# Fitting a nanobody to a bacterial transporter

Our target is a transporter from Pseudomonadota, or possibly one domain of it.

Target sequence: MIGDANGTIEMNVGTANTLTIPPNSSVAFPISTVINFTQLGAGQTTVTAGVGVTLRNRNGLKTAGQYAMGTLYKRGTDEWVVGGDVSP

Starting nanobody, 116 residues: QVQLQESGGGLVQPGGSLRLSCAASGDTSNLDYEGWYRQSPGKQRELVATIFGEGFLFHVYSVKGRFTISRENAKNAWYLQMNSLKPEDTGVYYCHAVDKSFRNSWGQGTQVTVSS

Predicted complex (target, then binder):
């Protein structure tokens, strides 16, 4: 069992929901932090920027369907990259 | 407004254990993040661990496997179990909470000293 940093956030919600990335002034995750997430429930998860947070993404910020997995990568103080099985 | 009060700090030998407690009072219904920071002498305050959402636990690499954050919702309290303490863990530990409007609340701090 690994109760370590960089585990996986499991969104087990039946309705549309959000995963909000906090600004560094609220939660000061170290730069290079990697947090995985997955949509376990039926509800689509949208990754949302907290105030002042820049989210970089290629294919969108919404999980592509149930059991979609993605990754949050802290690249800068208030800059995160979102990737994985995500859609517009 | 939320008020936070730490307890459980103290002096301990290397390899020892301490359990820190944070009690929250006031308007506790809107907290999104609960956590612990520490400030070592001559350094800036740094994140140690936080609870994200409904149960995702995050610990910084330097305490991985040694410290465990936990929450007791019925008591509006969260804890930091600190095992295998090292001299470099010495510092002032602050409990911390963030509400849904991203407002921060801080305790006054509790000293942890690890020395022989």
């Amino acid at each position: 069992m690994i109760g370590d940093a960089n585990g996986t956030i499991e969104m087990n919600v039946g309705t549309a929901n959000t995963l909000t990335i906090p600004p560094n002034s609220s939660v000061a995750f170290p730069i290079s932090t990697v947090i995985n997430f997955t949509q376990l429930g039926a509800g689509q998860t949208t990754v949302t920027a907290g105030v002042g947070v820049t989210l970089r993404n290629r294919n969108g910020l919404k999980t592509a369907g149930q059991y979609a997995m993605g990754t949050l990568y802290k690249r800068g103080t208030d800059e995160w990259v979102v990737g994985g099985d995500v859609s517009p | 407004q939320v008020q936070l009060q730490e307890s459980g700090g103290g002096l301990v030998q290397p390899g020892g254990s301490l359990r820190l407690s944070c009690a929250a009072s006031g308007d506790t219904s809107n907290l999104d993040y609960e956590g612990w920071y520490r400030q070592s002498p001559g350094k800036q305050r740094e994140l140690v661990a936080t609870i994200f959402g409904e149960g995702f636990l995050f610990h910084v690499y330097s305490v991985k496997g040694r410290f465990t954050i936990s929450r007791e919702n019925a008591k509006n309290a969260w804890y930091l179990q600190m095992n295998s303490l090292k001299p470099e863990d010495t510092g002032v530990y602050y409990c911390h909470a963030v509400d849904k409007s991203f407002r921060n609340s801080w305790g006054q701090g509790t000293q942890v000293t690890v020395s022989s």

Both chains are numbered sequentially, without an antibody numbering scheme. Every structure here, and every effect of a sequence change, comes from computational prediction and has not been measured.

At the start, the binder's CDR2 lays three phenylalanines on the target: F52 on I9, L19 and P22; F56 on G7, T8, I9 and I35; and F58 on F29, P30 and T33. In CDR1, Y33 rests on target P22 and V27 and hydrogen-bonds to the T20 backbone. CDR3 and framework residues meet the target loop from P22 to P30. This design is the current lead until a variant surpasses it.

## CDR2 and CDR3

Problem: In the computational model, does S101D tighten or loosen the complex?

Solution: Neither; the modelled complex is about as tight. Neither serine nor aspartate holds a steady target contact at this CDR3 position, so the new charge apparently matters little.

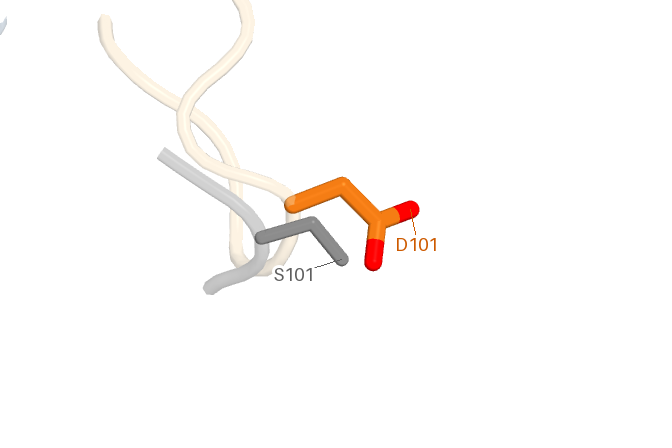
S101D, with no target residue close enough to draw; close-ups show old side chains gray, new ones orange and target residues blue. Throughout, dashed lines are the polar contacts of just the one model drawn; the description keeps to bonds found in a majority of the models.

Problem: Would F56I be a predicted gain or loss for binding?

Solution: A loss. The ring spans target G7, T8, I9 and I35, but isoleucine reaches only I9, and binder F52 slips off target L19 and P22. In this pose, being hydrophobic seems insufficient without reach.

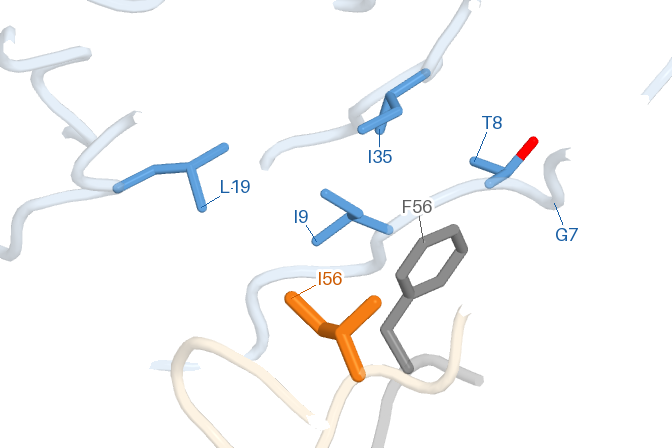
F56I beside target G7, T8, I9, L19 and I35.

Problem: Should L57A with F58T be considered a gain-of-binding variant in the model?

Solution: No, it loses a great deal of predicted binding. L57 only grazes target D4, whereas F58 covers target F29, P30 and T33, of which threonine keeps just F29. The missing ring is the likelier cause, though neither change is tested alone.

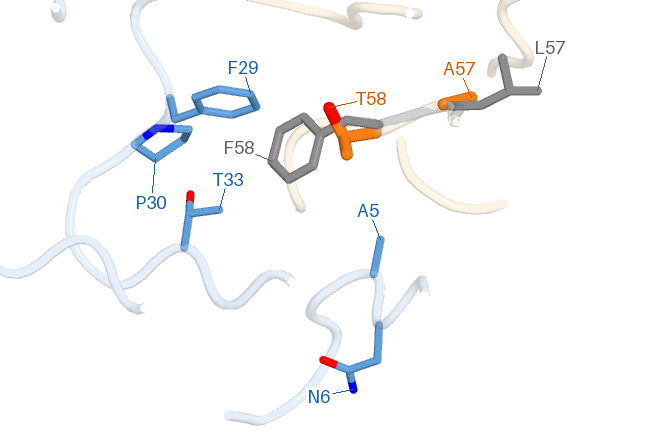
L57A and F58T near target F29, P30 and T33.

Problem: Is F52V predicted to improve on the current lead?

Solution: No, it is a step backward. Phenylalanine lies against target I9, L19 and P22, while valine merely brushes I9 and F29. It is probably too short to cover this hydrophobic patch.

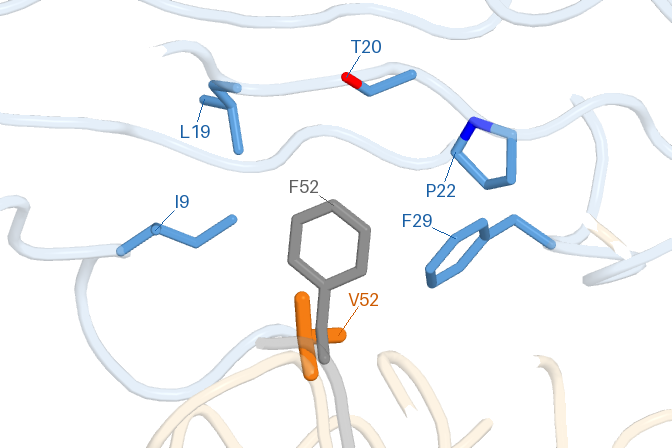
F52V among target I9, L19, P22 and F29.

Problem: Is predicted binding increased, decreased or unchanged by E54D with H96Q?

Solution: Increased, and both changes are carried forward. Position 54 has no steady target contact either way, and Q96 keeps the histidine's hydrogen bond to the target S26 backbone. The pose shifts, but these contacts explain neither the gain nor which change supplies it.

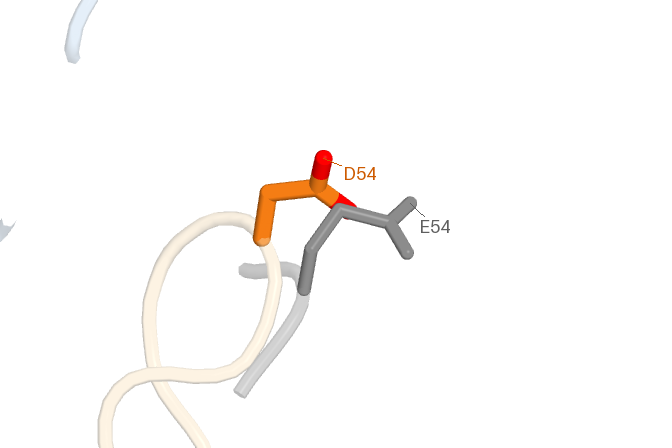
E54D, with no target residue close enough to draw.

Problem: Does F56L with F58L tighten or loosen the modelled complex?

Solution: It loosens the complex greatly. L56 keeps target G7, T8 and I9 but loses I35. L58 keeps target F29 and trades P30 and T33 for N6 and I35. Two leucines may cover this surface less well than two flat rings, though we cannot divide the blame.

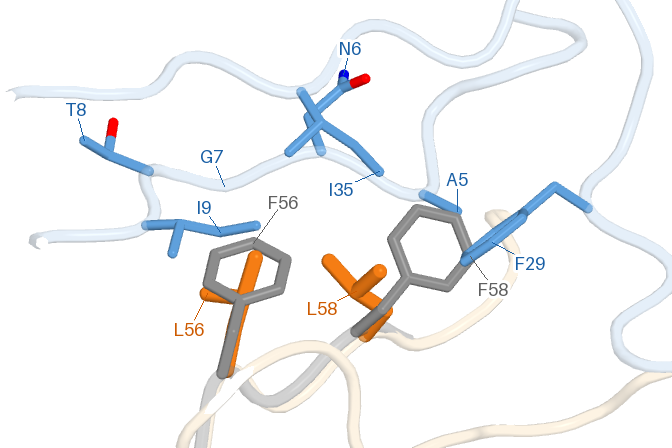
F56L and F58L near target G7, I9, F29 and I35.

Problem: Would R103P be a gain or a loss for predicted binding?

Solution: A gain, so it joins the current lead. Neither residue steadily touches the target. Elsewhere, binder D54 gains a hydrogen bond to target T18, while binder F102 leaves target P23 and V51. Proline restricts the backbone, so it may act indirectly by reshaping CDR3.

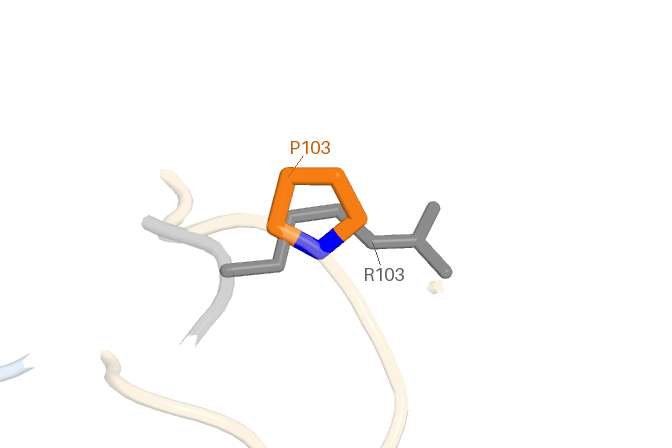
R103P, with the old binder laid onto the new pose and no target residue close enough to draw.

## CDR1 and the hydrophobic patch

Problem: Should we expect Y33S with F56N to be a gain-of-binding variant?

Solution: Yes, it gains predicted binding, and both changes stay. Y33 lies on target P22 and V27 and bonds to the T20 backbone; S33 instead hydrogen-bonds to target S26, backbone included, and binder D32 also bonds to S26. F56, by now resting on target I9, M11, V13, N17 and L19, gives way to an asparagine that keeps I9 and L19 and bonds to the T18 backbone. Binder D54 loses its own T18 bond. Smaller polar residues may suit these edges of the patch, but the credit belongs to the pair.

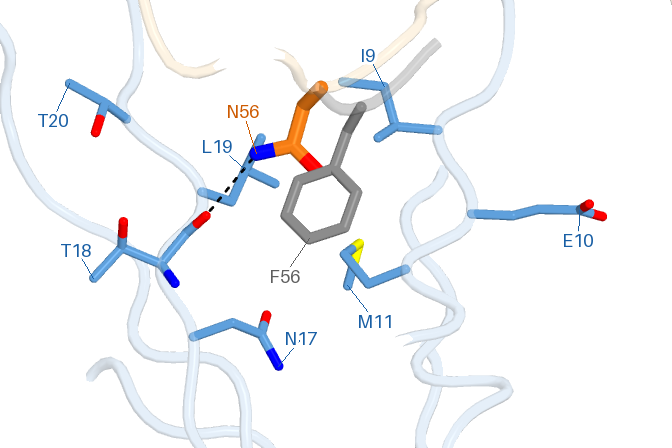
F56N beside target I9, M11, T18 and L19.

Problem: Is F52W with H59Y predicted to be an improvement on the current lead?

Solution: No, a large step backward. F52 now touches target I9, L19, P22, V27 and F29, and tryptophan keeps all but V27. Y59 preserves the backbone-to-backbone hydrogen bond with target T8. Extra bulk may fit poorly at either position, but the contacts hardly explain so large a loss.

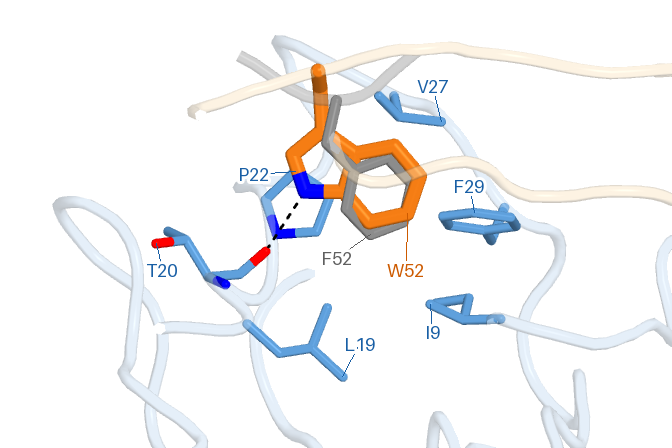
F52W among target I9, L19, P22, V27 and F29.

Problem: How should we classify predicted binding after F58M: increased, decreased or unchanged?

Solution: Essentially unchanged, so the current lead keeps F58. The ring now contacts target N6, G7, I9, F29 and I35, and methionine retains all but N6. A long, flexible hydrophobic chain can apparently stand in for the ring here.

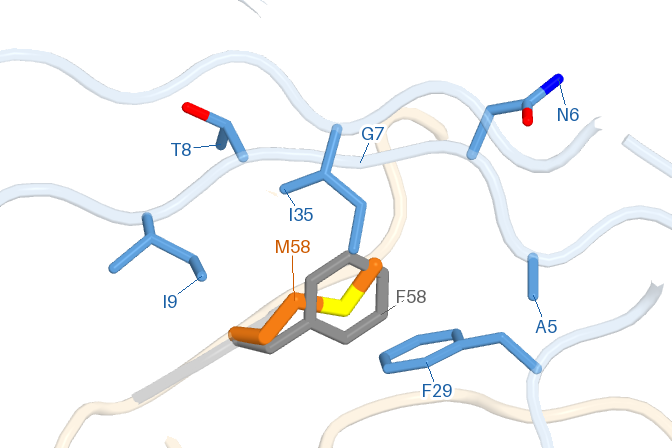
F58M near target N6, G7, I9, F29 and I35.

Problem: In the model, does F52I with D54G tighten or loosen the complex?

Solution: It loosens the complex greatly. Isoleucine touches only target I9, and glycine gives up the hydrogen bonds D54 now makes to target T20 and its backbone. Binder D32 and S33 also release target S26. Losing hydrophobic cover and polar anchors together probably unsettles the interface.

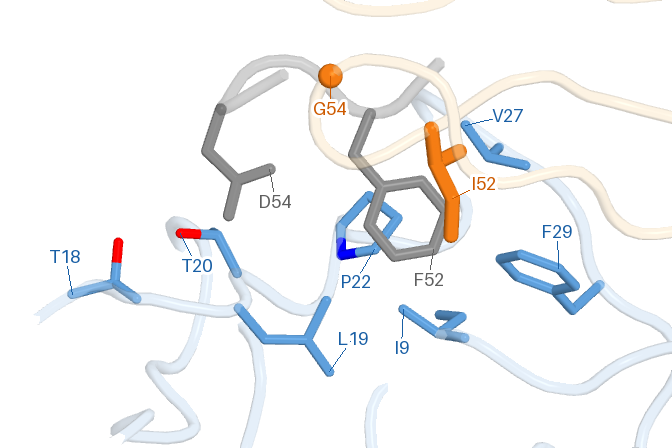
F52I and D54G near target I9, L19, T20 and P22.

Problem: Would F52N be a predicted gain or loss?

Solution: A large loss. Asparagine bonds to the target T20 backbone but abandons the ring's hydrophobic contacts, and binder D32 and S33 again release target S26. A hydrogen bond seems a poor exchange for burying this greasy patch.

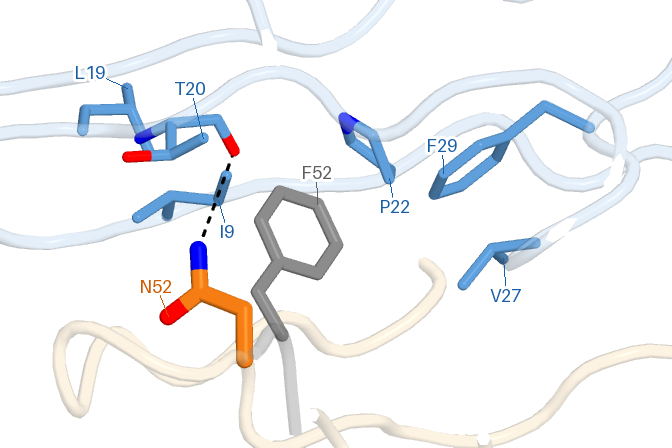
F52N among target I9, L19, T20, P22 and F29.

## Around target S26 and T20

Problem: Does the model make S33G a gain-of-binding variant?

Solution: No, it is about neutral, and the current lead keeps S33. The bonds from binder positions 32 and 33 to target S26 vanish, but binder Q96 and N104 pick up the S26 backbone, perhaps compensating. The serine hydroxyl looks dispensable.

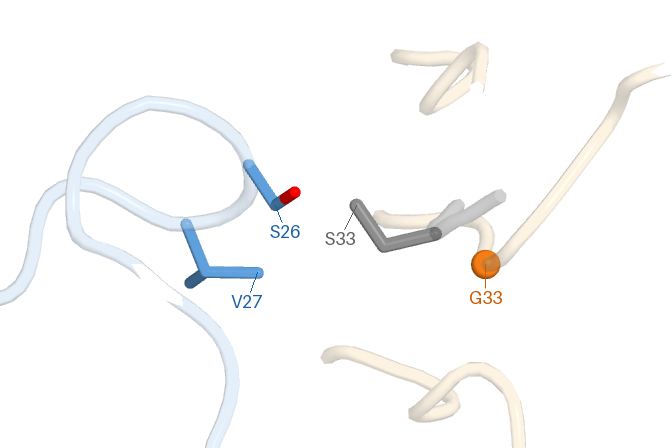
S33G beside target S26 and V27.

Problem: Is D54V with H59L predicted to surpass the current lead?

Solution: No, it falls far behind. Valine cannot reproduce the aspartate's hydrogen bonds to target T20 and only skims T18. L59 keeps the backbone bond to target T8. The lost T20 bonds are a plausible cause, but H59L may contribute.

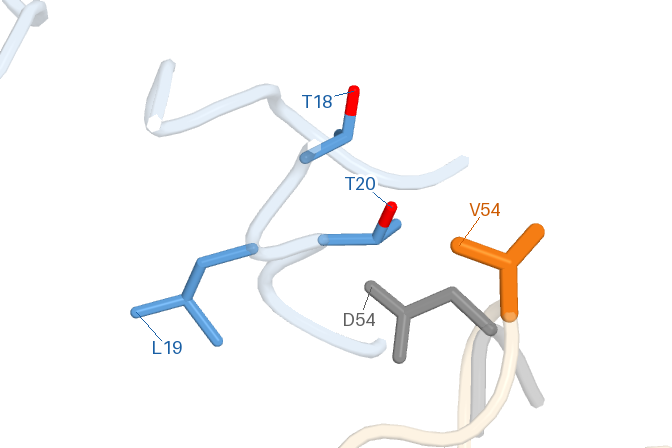
D54V near target T18, L19 and T20.

Problem: Is predicted binding increased, decreased or unchanged by S33M?

Solution: Sharply decreased. Methionine exchanges the bonds to target S26 for contact with P22 and V27, much where the original tyrosine sat. The pose shifts, and binder F52 loses target P22. Since glycine is tolerated, bulk is the likely trouble in this arrangement.

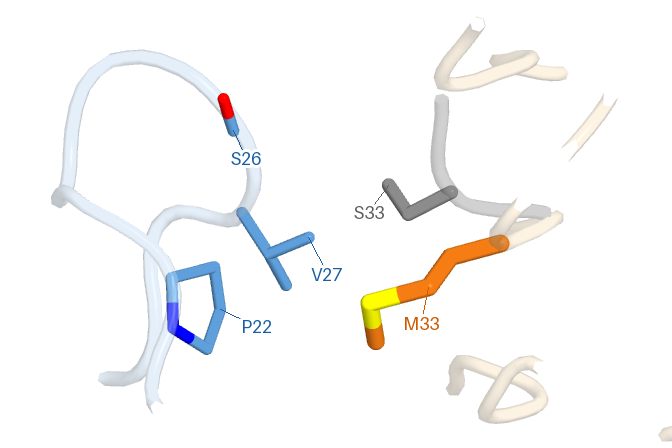
S33M beside target P22, S26 and V27.

Problem: Does D54G alone tighten or loosen the modelled complex?

Solution: It loosens the complex. Position 54 loses its hold on target T20, and binder S33 lets go of target S26. This supports an anchoring role for the aspartate. The loss is smaller than with F52I included, suggesting that isoleucine adds its own penalty.

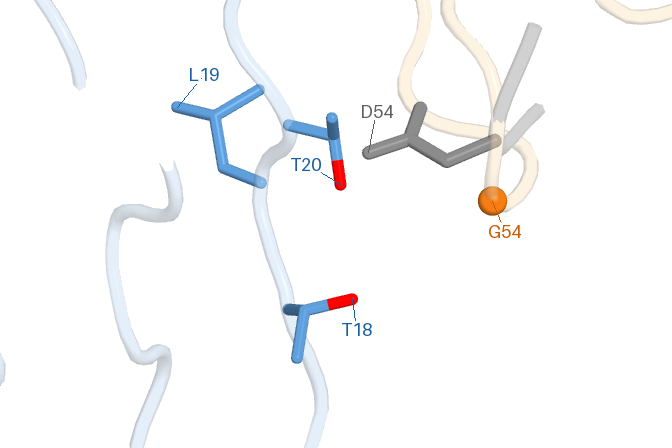
D54G near target T18, L19 and T20.

## The CDR2 rings and their neighbors

Problem: Would F52Y with F58T be a gain or a loss in predicted binding?

Solution: A large loss. The model cannot place this variant confidently, so no new contacts can be read. Both original rings touch target I9 and F29; adding a hydroxyl to one while shrinking the other may spoil that shared packing.

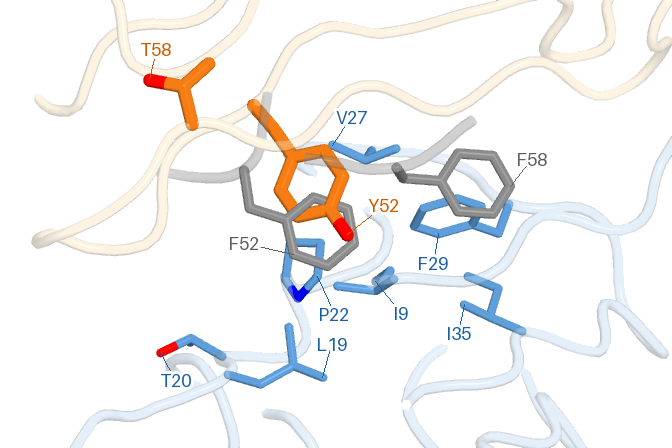
F52Y and F58T with target I9, L19, F29 and I35.

Problem: Should D32T with F52M be expected to gain binding?

Solution: No, it loses predicted binding. T32 still hydrogen-bonds to target S26, now through its backbone too. M52 keeps target I9, P22 and F29 but misses L19 and V27, and binder D54 loses a bond to target T20. Thinner coverage of the patch may be responsible, though the changes are not separated.

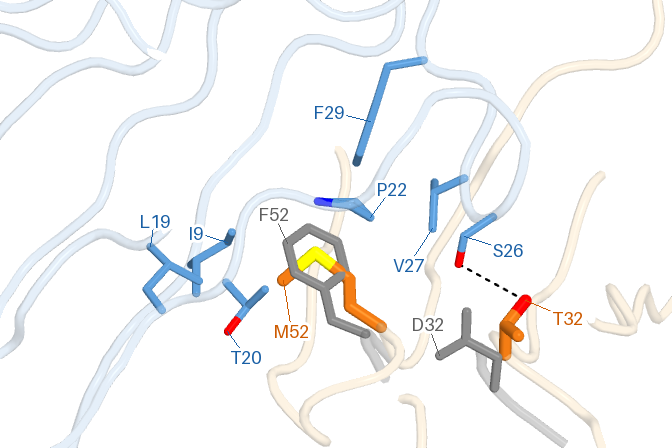
D32T and F52M near target I9, L19, S26 and V27.

## What this target wants

The best design carries Y33S, E54D, F56N, H96Q and R103P. Its predicted interface is confident and ranks far above the starting one.

Final sequence: QVQLQESGGGLVQPGGSLRLSCAASGDTSNLDSEGWYRQSPGKQRELVATIFGDGNLFHVYSVKGRFTISRENAKNAWYLQMNSLKPEDTGVYYCQAVDKSFPNSWGQGTQVTVSS

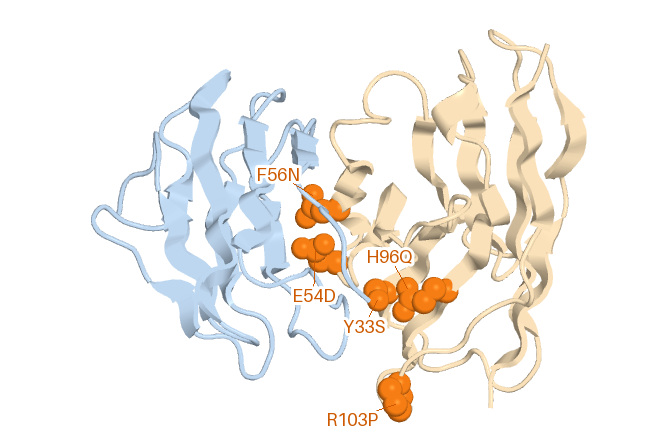
The whole final complex, with the target pale blue, the binder pale orange and side chains that differ from the start as orange spheres.

The predictions favor a hydrophobic center with polar edges. Binder position 52 wants phenylalanine, covering target I9, L19, P22, V27 and F29. Beside it, position 58 wants phenylalanine or methionine against target I9, F29 and I35.

At the edges, they favor aspartate at binder position 54, bonding to target T20, and serine or glycine at 33, near target S26. N56, which arrives together with S33, bonds to the target T18 backbone. Binder H59 and Y61 pair their backbones with target T8 and N6, and binder K64 forms a salt bridge with target E10. Proline at 103 is favored without steadily touching the target.

The predictions argue against small or polar residues at 52, bulk at 33 in the final pose, and removing the side chain at 54. Threonine or leucine at 58 and replacements for H59 also call for caution, although they fare badly only in paired changes.